# Substitutions in a nanobody designed against a staphylococcal sulfur carrier

The target is the molybdopterin synthase sulfur carrier subunit from Staphylococcus: MQILYFAELKEILKKNTEIIEINDSISVKQLKETINAKYPEVSEKTYQIAVNEEFVQDNDTVKNMDIVALIPPVSGG

The starting binder is a 112-residue nanobody (VHH): EVQLVESGGGLVQAGGSLRLSCVASGIEGSSLAMAWYRQPPGNERDWVATIMGRSPSYADSVKGRFTVSRDNAKNTLYLQMNSLEPEDTATYYCWDFEYEIWGQGTLVTVSS

Predicted complex (target, then binder):
Amino acid sequence: MQILYFAELKEILKKNTEIIEINDSISVKQLKETINAKYPEVSEKTYQIAVNEEFVQDNDTVKNMDIVALIPPVSGG
Amino acid sequence: EVQLVESGGGLVQAGGSLRLSCVASGIEGSSLAMAWYRQPPGNERDWVATIMGRSPSYADSVKGRFTVSRDNAKNTLYLQMNSLEPEDTATYYCWDFEYEIWGQGTLVTVSS
């Protein structure tokens, strides 16, 4: 999957995109857990998730070829 | 240079409607994600709505009353505001997540 980072996430992680390989599908909840484990510095941040330009919920599915956007609120900087 | 210019604000009675526009200039193609925020007088800037591609998300306080949309051919973000309440009085700003810029704002005043 390709992840797009926006706003404070991009600033904290020093990157605007990343490819994470998965062998099968994962849930949006599992995706959040993966990001938090890989990047503890963003584990406390709030953001919305869109998959292929559509906002999703925790139980929705992410596939290896999907484009995932992490969209935090714009607040204090 | 990239600029955002909001328009469509004004004075409206409670229960009325307004449509705000945010025109983006100086961009290459269309931005992937944009948002509306509002700042009530004497308060912090609050999130109103975000659009990703054509998929919208809304703050609870505006759900069912406000609709965000976009016209990529015109590089324009819209906010249709219906059933306006005095609590909706604020300066409304658009935000572009890719270029990380604010517009100058457009004032909406809802009278009772």

The site on the target centres on a hydrophobic strand surface formed by Phe6, Ala50, Ala69 and Ile71. Around it lie Gln48, the loop from Glu53 to Phe55, helical Lys10 and Glu11, and the C-terminal tail from Pro72 to Gly76. The nanobody meets this site with all three CDRs and part of its framework. Residues are numbered sequentially along each chain, not by an antibody scheme.

All structures and outcomes here come from computational prediction of the interface, not from measurement. Each variant carries one substitution in the binder and is compared with the current lead, initially the starting design.

## M52I

M52I probably brings a loss in predicted affinity. The binder's Met52, in CDR2, packs against target Ala50, Glu53, Phe55, Ala69 and Ile71, whereas the isoleucine variant cannot be placed on the target with confidence. Isoleucine is also hydrophobic, but it is shorter and branches near the backbone, so it may not reach across this patch as flexible methionine does. Met52 stays.

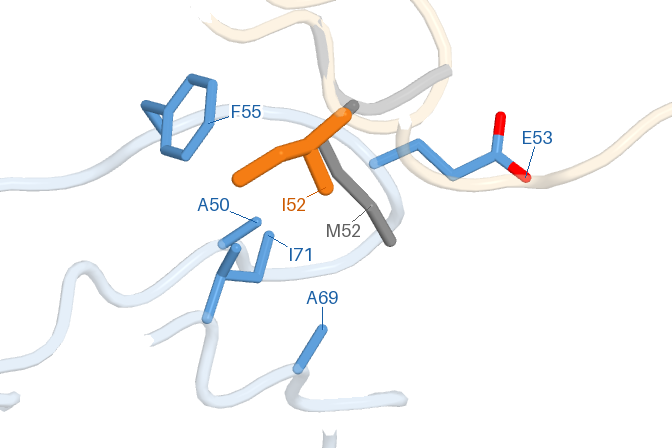
M52I, laid onto the earlier design's pose, with the old side chain in gray, the new one in orange, and target Ala50, Glu53, Phe55, Ala69 and Ile71 in blue. Only one of the repeated predictions is pictured each time, with dashes for its possible hydrogen bonds; the text counts only contacts that most of the models share.

## P56L

P56L lowers predicted affinity. Pro56 in the binder's CDR2 only grazes target Phe55, yet with leucine the complex has no reliable model. So marginal a contact does not explain the loss. Proline restricts the backbone and may help position its neighbours, Ser55 and Ser57, which both hydrogen-bond to the target. The lead is unchanged.

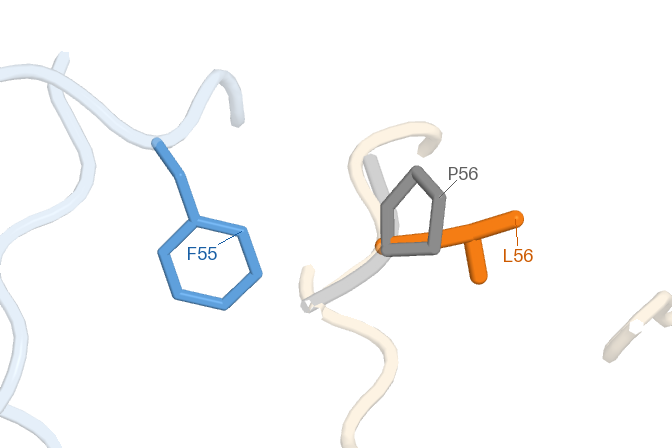
P56L beside target Phe55.

## F97T

With F97T, the binder is predicted to hold the target less firmly. Its Phe97, in CDR3, lies against target Phe6, Ala7, Ile71 and Val74, and the threonine variant has no dependable binding geometry. A small, partly polar side chain is probably unable to cover the surface that the aromatic ring spans. The substitution is dropped.

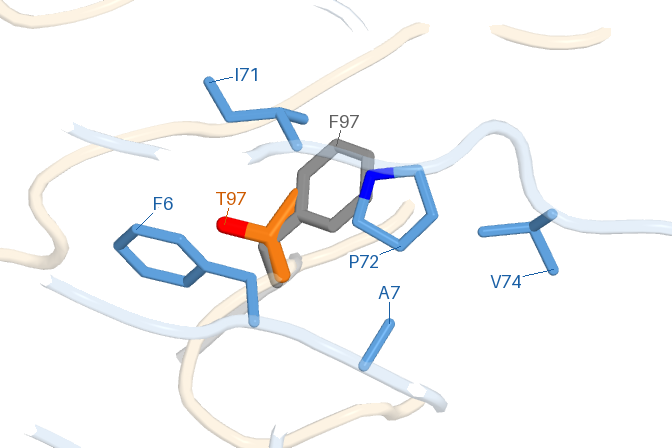
F97T with target Phe6, Ala7, Ile71, Pro72 and Val74.

## S57H

For S57H, the likely result is a loss in modelled affinity. The binder's Ser57, in CDR2, hydrogen-bonds to target Gln48 and rests on target Phe55. With histidine, the placement of the nanobody becomes uncertain. Histidine can also form hydrogen bonds, but its ring may be too bulky to do so in this space. Serine is retained.

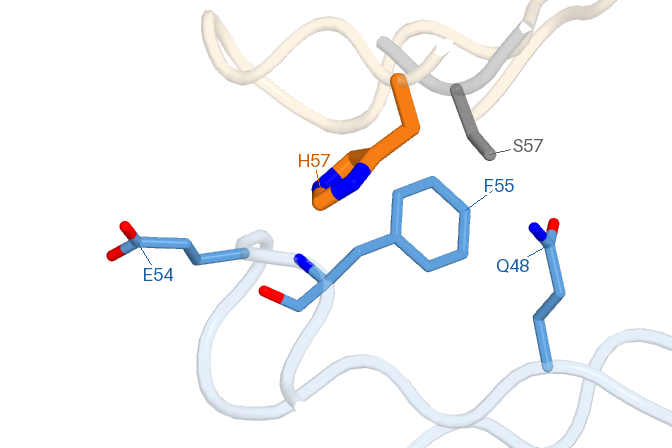
S57H with target Gln48, Glu54 and Phe55.

## F97Y

F97Y raises predicted affinity by a large margin. Tyrosine keeps the packing of phenylalanine against target Phe6, Ala7, Ile71 and Val74 and adds a hydrogen bond to the backbone of target Pro72. Elsewhere, the binder's framework Arg45 comes into contact with target Gly76.

The added hydroxyl appears to secure a polar group at the edge of the hydrophobic patch without disturbing the ring's fit, and it may also steady the target's tail. This variant becomes the current lead.

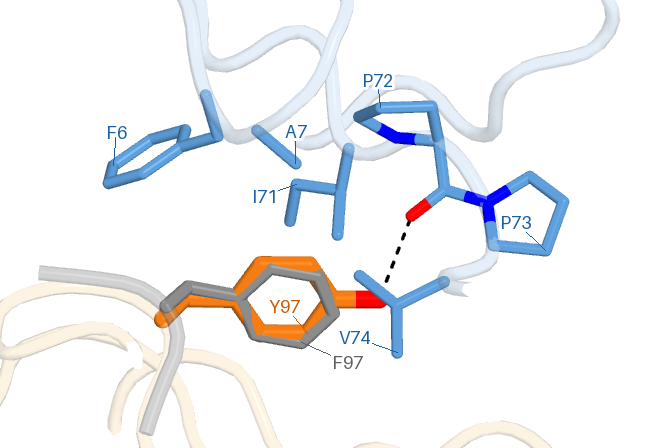
F97Y with target Phe6, Ala7, Ile71, Pro72, Pro73 and Val74.

## M52G

With M52G, the binder is expected to hold the target far less firmly, and no trustworthy pose emerges. Glycine removes the side chain that reaches target Ala50, Ala69 and Ile71 and the adjoining loop, and it may also loosen CDR2. Together with the isoleucine result, this suggests that the position needs length as well as hydrophobicity. The lead keeps Met52.

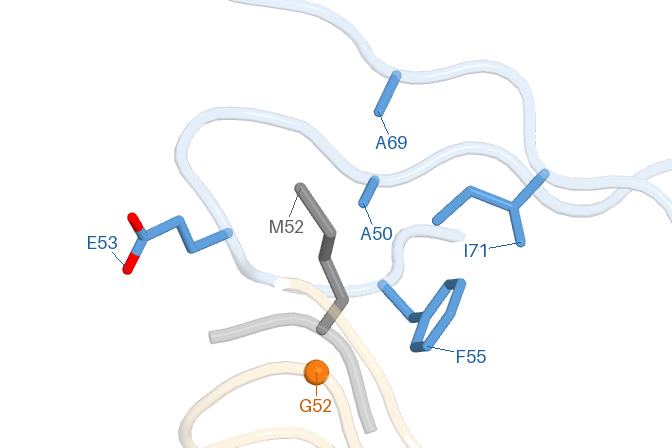
M52G with target Ala50, Glu53, Phe55, Ala69 and Ile71.

## G53S

G53S points to a gain in predicted affinity. The binder's Gly53, in CDR2, makes little contact with target Glu53, whereas serine both packs against that residue and hydrogen-bonds to it. A small hydroxyl donor is a natural partner for a nearby glutamate, which plausibly accounts for the gain. In the same model, binder Leu32 picks up contact with target Phe6, while binder Tyr97 loses contact with target Ala7. Ser53 joins Tyr97 in the current lead.

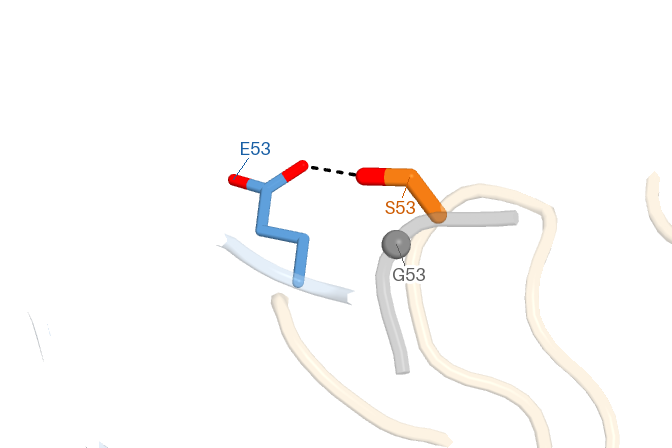
G53S beside target Glu53.

## S55G

S55G sharply lowers computed affinity. The binder's Ser55, in CDR2, packs on target Glu54 and hydrogen-bonds to the backbone of target Phe55. Glycine does neither and only brushes target Glu53 and Phe55.

Neighbouring contacts shift as well. Binder Arg54 now packs on target Glu53 and Glu54 and forms a backbone-to-backbone hydrogen bond with the former, while binder Ser53 loses its packing on target Glu53. The new contacts apparently do not make up for the lost serine anchor, and the variant is set aside.

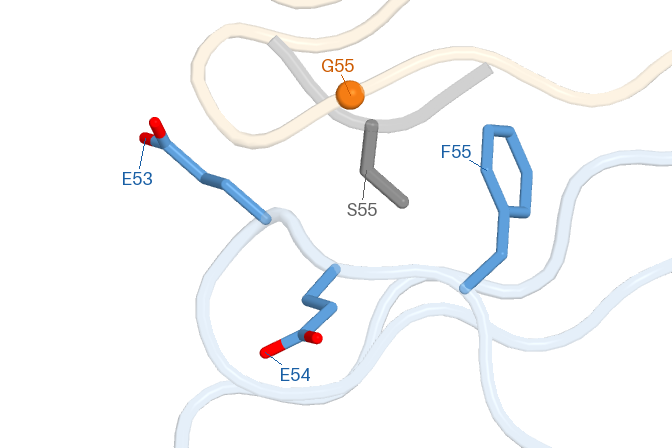
S55G with target Glu53, Glu54 and Phe55.

## Y97F with Ser53 present

With Y97F, the binder's predicted hold on the target is much weaker. Phenylalanine packs on the same target residues as tyrosine does in the current lead, Phe6, Ile71 and Val74, but the hydrogen bond to the Pro72 backbone is gone. Because the two side chains differ only by the hydroxyl, the comparison supports that bond as the main source of tyrosine's advantage. Tyr97 stays.

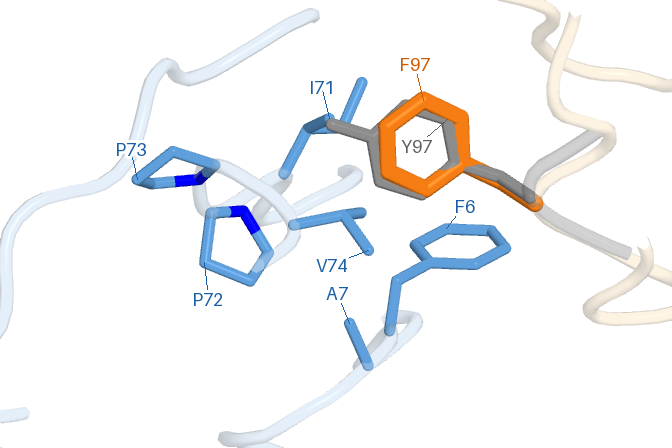
Y97F with target Phe6, Ala7, Ile71, Pro72, Pro73 and Val74.

## I51E

The likely effect of I51E is a large loss in predicted affinity. Ile51, at the start of the binder's CDR2, has only a glancing contact with target Phe55, so the interface does not explain why the glutamate variant lacks a credible pose. In nanobodies this residue usually faces the domain's own core, where a charge could unsettle the loop that presents Met52. Isoleucine is kept.

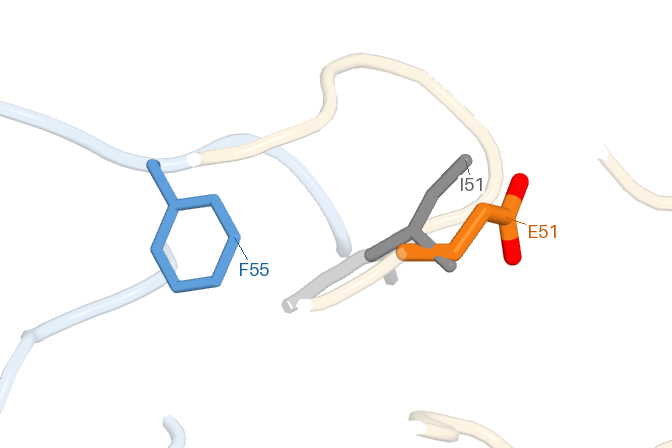
I51E beside target Phe55.

## S55W

S55W greatly reduces modelled affinity. The binder's serine fits against target Glu54 and bonds to the backbone of target Phe55, but with tryptophan the binding mode is unresolved. The large indole probably cannot sit so close to the target's main chain or reproduce the hydroxyl's geometry. The lead is unchanged.

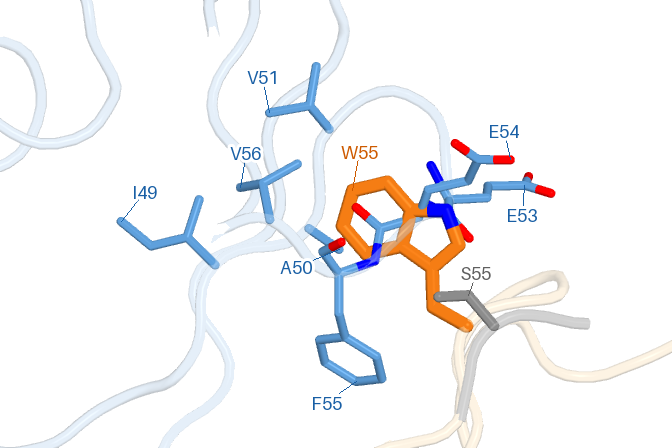
S55W, laid onto the earlier design's pose, with target Ile49, Ala50, Val51, Glu53, Glu54, Phe55 and Val56.

## E100Y

With E100Y, the binder is predicted to grip the target far less firmly. Its Glu100, in CDR3, forms a salt bridge with target Lys10, although it also lies near the like charge of target Glu11. Tyrosine gives up both the attraction and the repulsion, and the complex is no longer modelled with confidence. The salt bridge may be worth more than the repulsion costs, though the ring's bulk could also contribute to the loss. Glu100 remains.

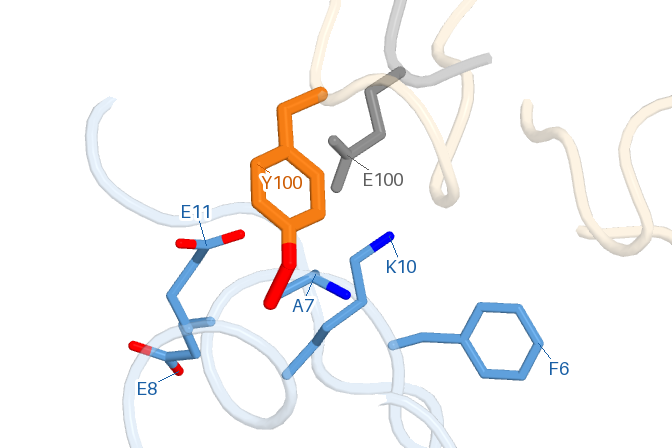
E100Y with target Phe6, Ala7, Glu8, Lys10 and Glu11.

## S53H

S53H probably means a steep loss in predicted affinity. Histidine at this binder position still packs against target Glu53 but lacks the hydrogen bond that serine makes. Since glycine lacks it too, the position seems to reward a well-placed donor more than contact alone, and the larger ring may be an additional burden. Ser53 is retained.

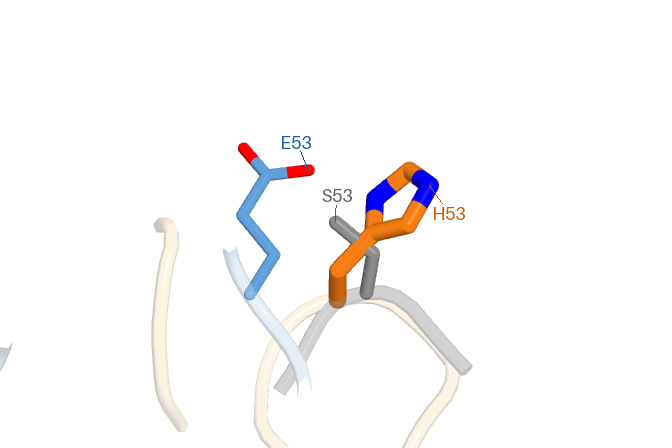
S53H beside target Glu53.

## S55I

S55I lowers predicted affinity substantially and leaves the pose in doubt. Isoleucine's branched, nonpolar side chain cannot replace the serine's hydrogen bond to the backbone of target Phe55, and it may crowd target Glu54. Glycine, tryptophan and isoleucine differ widely in size, yet all fare much worse, which suggests that the small hydroxyl is what matters. The binder keeps Ser55.

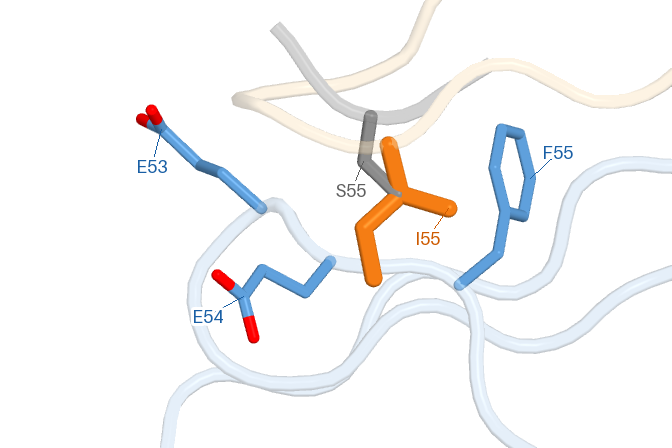
S55I, laid onto the earlier design's pose, with target Glu53, Glu54 and Phe55.

## A33V

With A33V, the binder is expected to hold the target more firmly. Its Ala33, in CDR1, scarcely reaches target Ile71, whereas valine packs on both Ile71 and Phe6. Binder Tyr97 also regains contact with target Ala7, while binder Leu32 gives up its contact with target Phe6. The extra methyl groups probably fill spare room over the hydrophobic strands. The current lead now carries Val33, Ser53 and Tyr97.

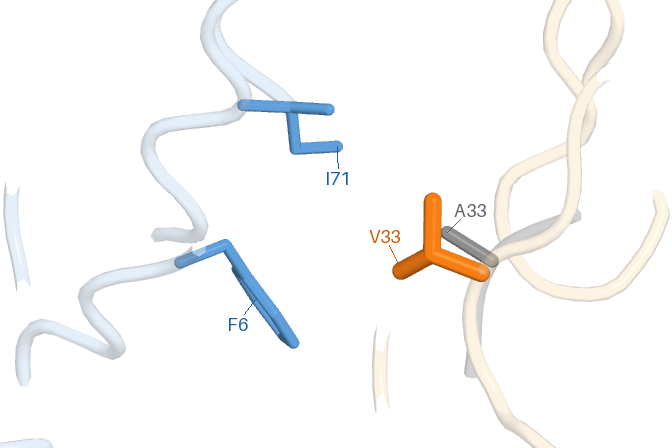
A33V with target Phe6 and Ile71.

## Y97F with Val33 and Ser53 present

In this background, Y97F amounts to a large loss in computed affinity. The binder's phenylalanine still packs on target Phe6, Ile71 and Val74, but it loses both the hydrogen bond to the Pro72 backbone and the contact with Ala7. The added packing from binder Val33 does not appear to make the hydroxyl dispensable, and the lead keeps tyrosine.

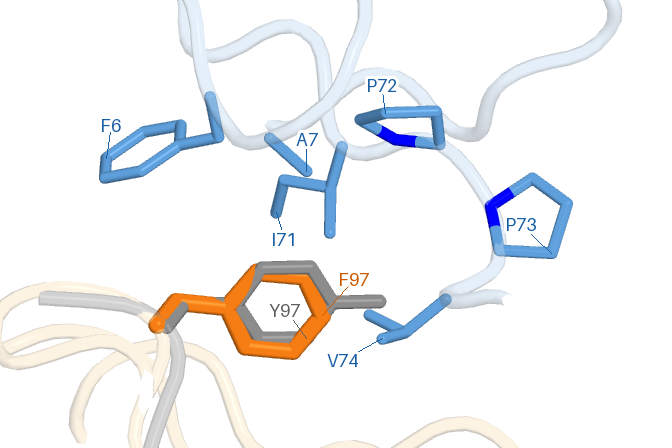
Y97F in the Val33 background, with target Phe6, Ala7, Ile71, Pro72, Pro73 and Val74.

## S57N

S57N leaves predicted affinity about the same. Asparagine preserves the binder's hydrogen bond to target Gln48 and its contact with target Phe55, and the packing it adds on Gln48 brings no evident benefit. Set beside the histidine result, this suggests that the position accepts compact polar side chains more readily than a ring. The lead retains Ser57.

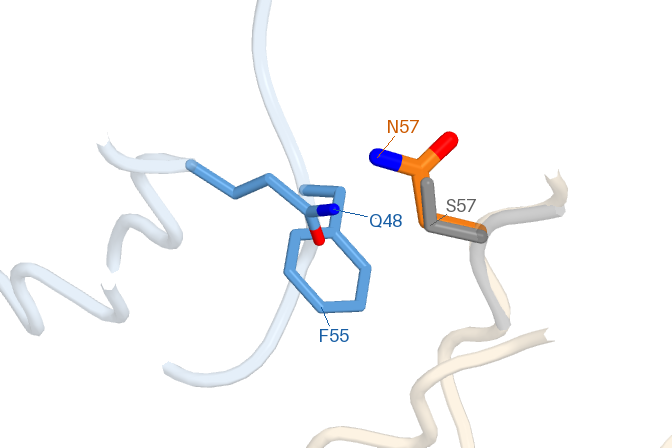
S57N with target Gln48 and Phe55.

## Final design

The best design overall is A33V/G53S/F97Y: EVQLVESGGGLVQAGGSLRLSCVASGIEGSSLVMAWYRQPPGNERDWVATIMSRSPSYADSVKGRFTVSRDNAKNTLYLQMNSLEPEDTATYYCWDYEYEIWGQGTLVTVSS

Its interface is modelled with confidence, and its predicted affinity is far higher than that of the starting nanobody. Of the three substitutions, F97Y gives the largest predicted step.

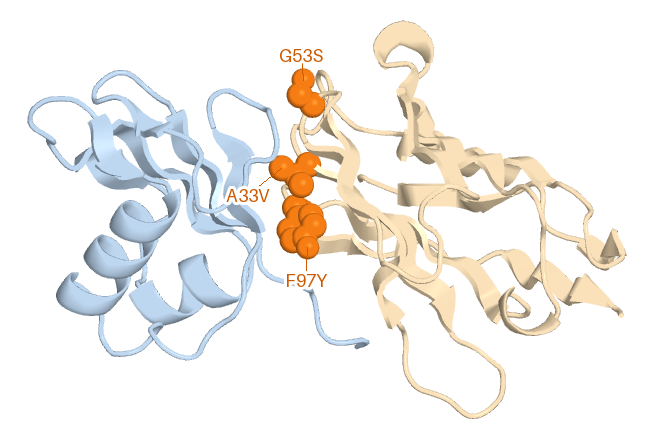
The whole final complex, with the target in pale blue, the binder in pale orange, and the side chains that differ from the start as orange spheres.

## What the target wants from a binder

The predictions favor close hydrophobic coverage of the target's strand surface. On the binder, that means a long, flexible methionine at 52 over target Ala50, Ala69 and Ile71, and valine rather than alanine at 33 against target Phe6 and Ile71. At 97 they favor tyrosine, whose ring covers the same region while its hydroxyl reaches the backbone of target Pro72. Binder Tyr37, Trp95 and Trp102 also pack on target Val74, though no variant tests them.

Around the rim, the models prefer compact polar residues on the binder: serine at 53 for target Glu53, serine at 55 for the backbone of target Phe55, and serine or asparagine at 57 for target Gln48. They also favor keeping glutamate at 100, opposite target Lys10.

The predictions argue against shortening binder Met52, removing the hydroxyl or ring at 97, placing bulky residues at 53, 55 or 57, putting glycine at 55, and trading the charge at 100 for an aromatic ring. They also favor leaving binder Ile51 and Pro56 in place, since these residues probably support CDR2 despite having little contact with the target.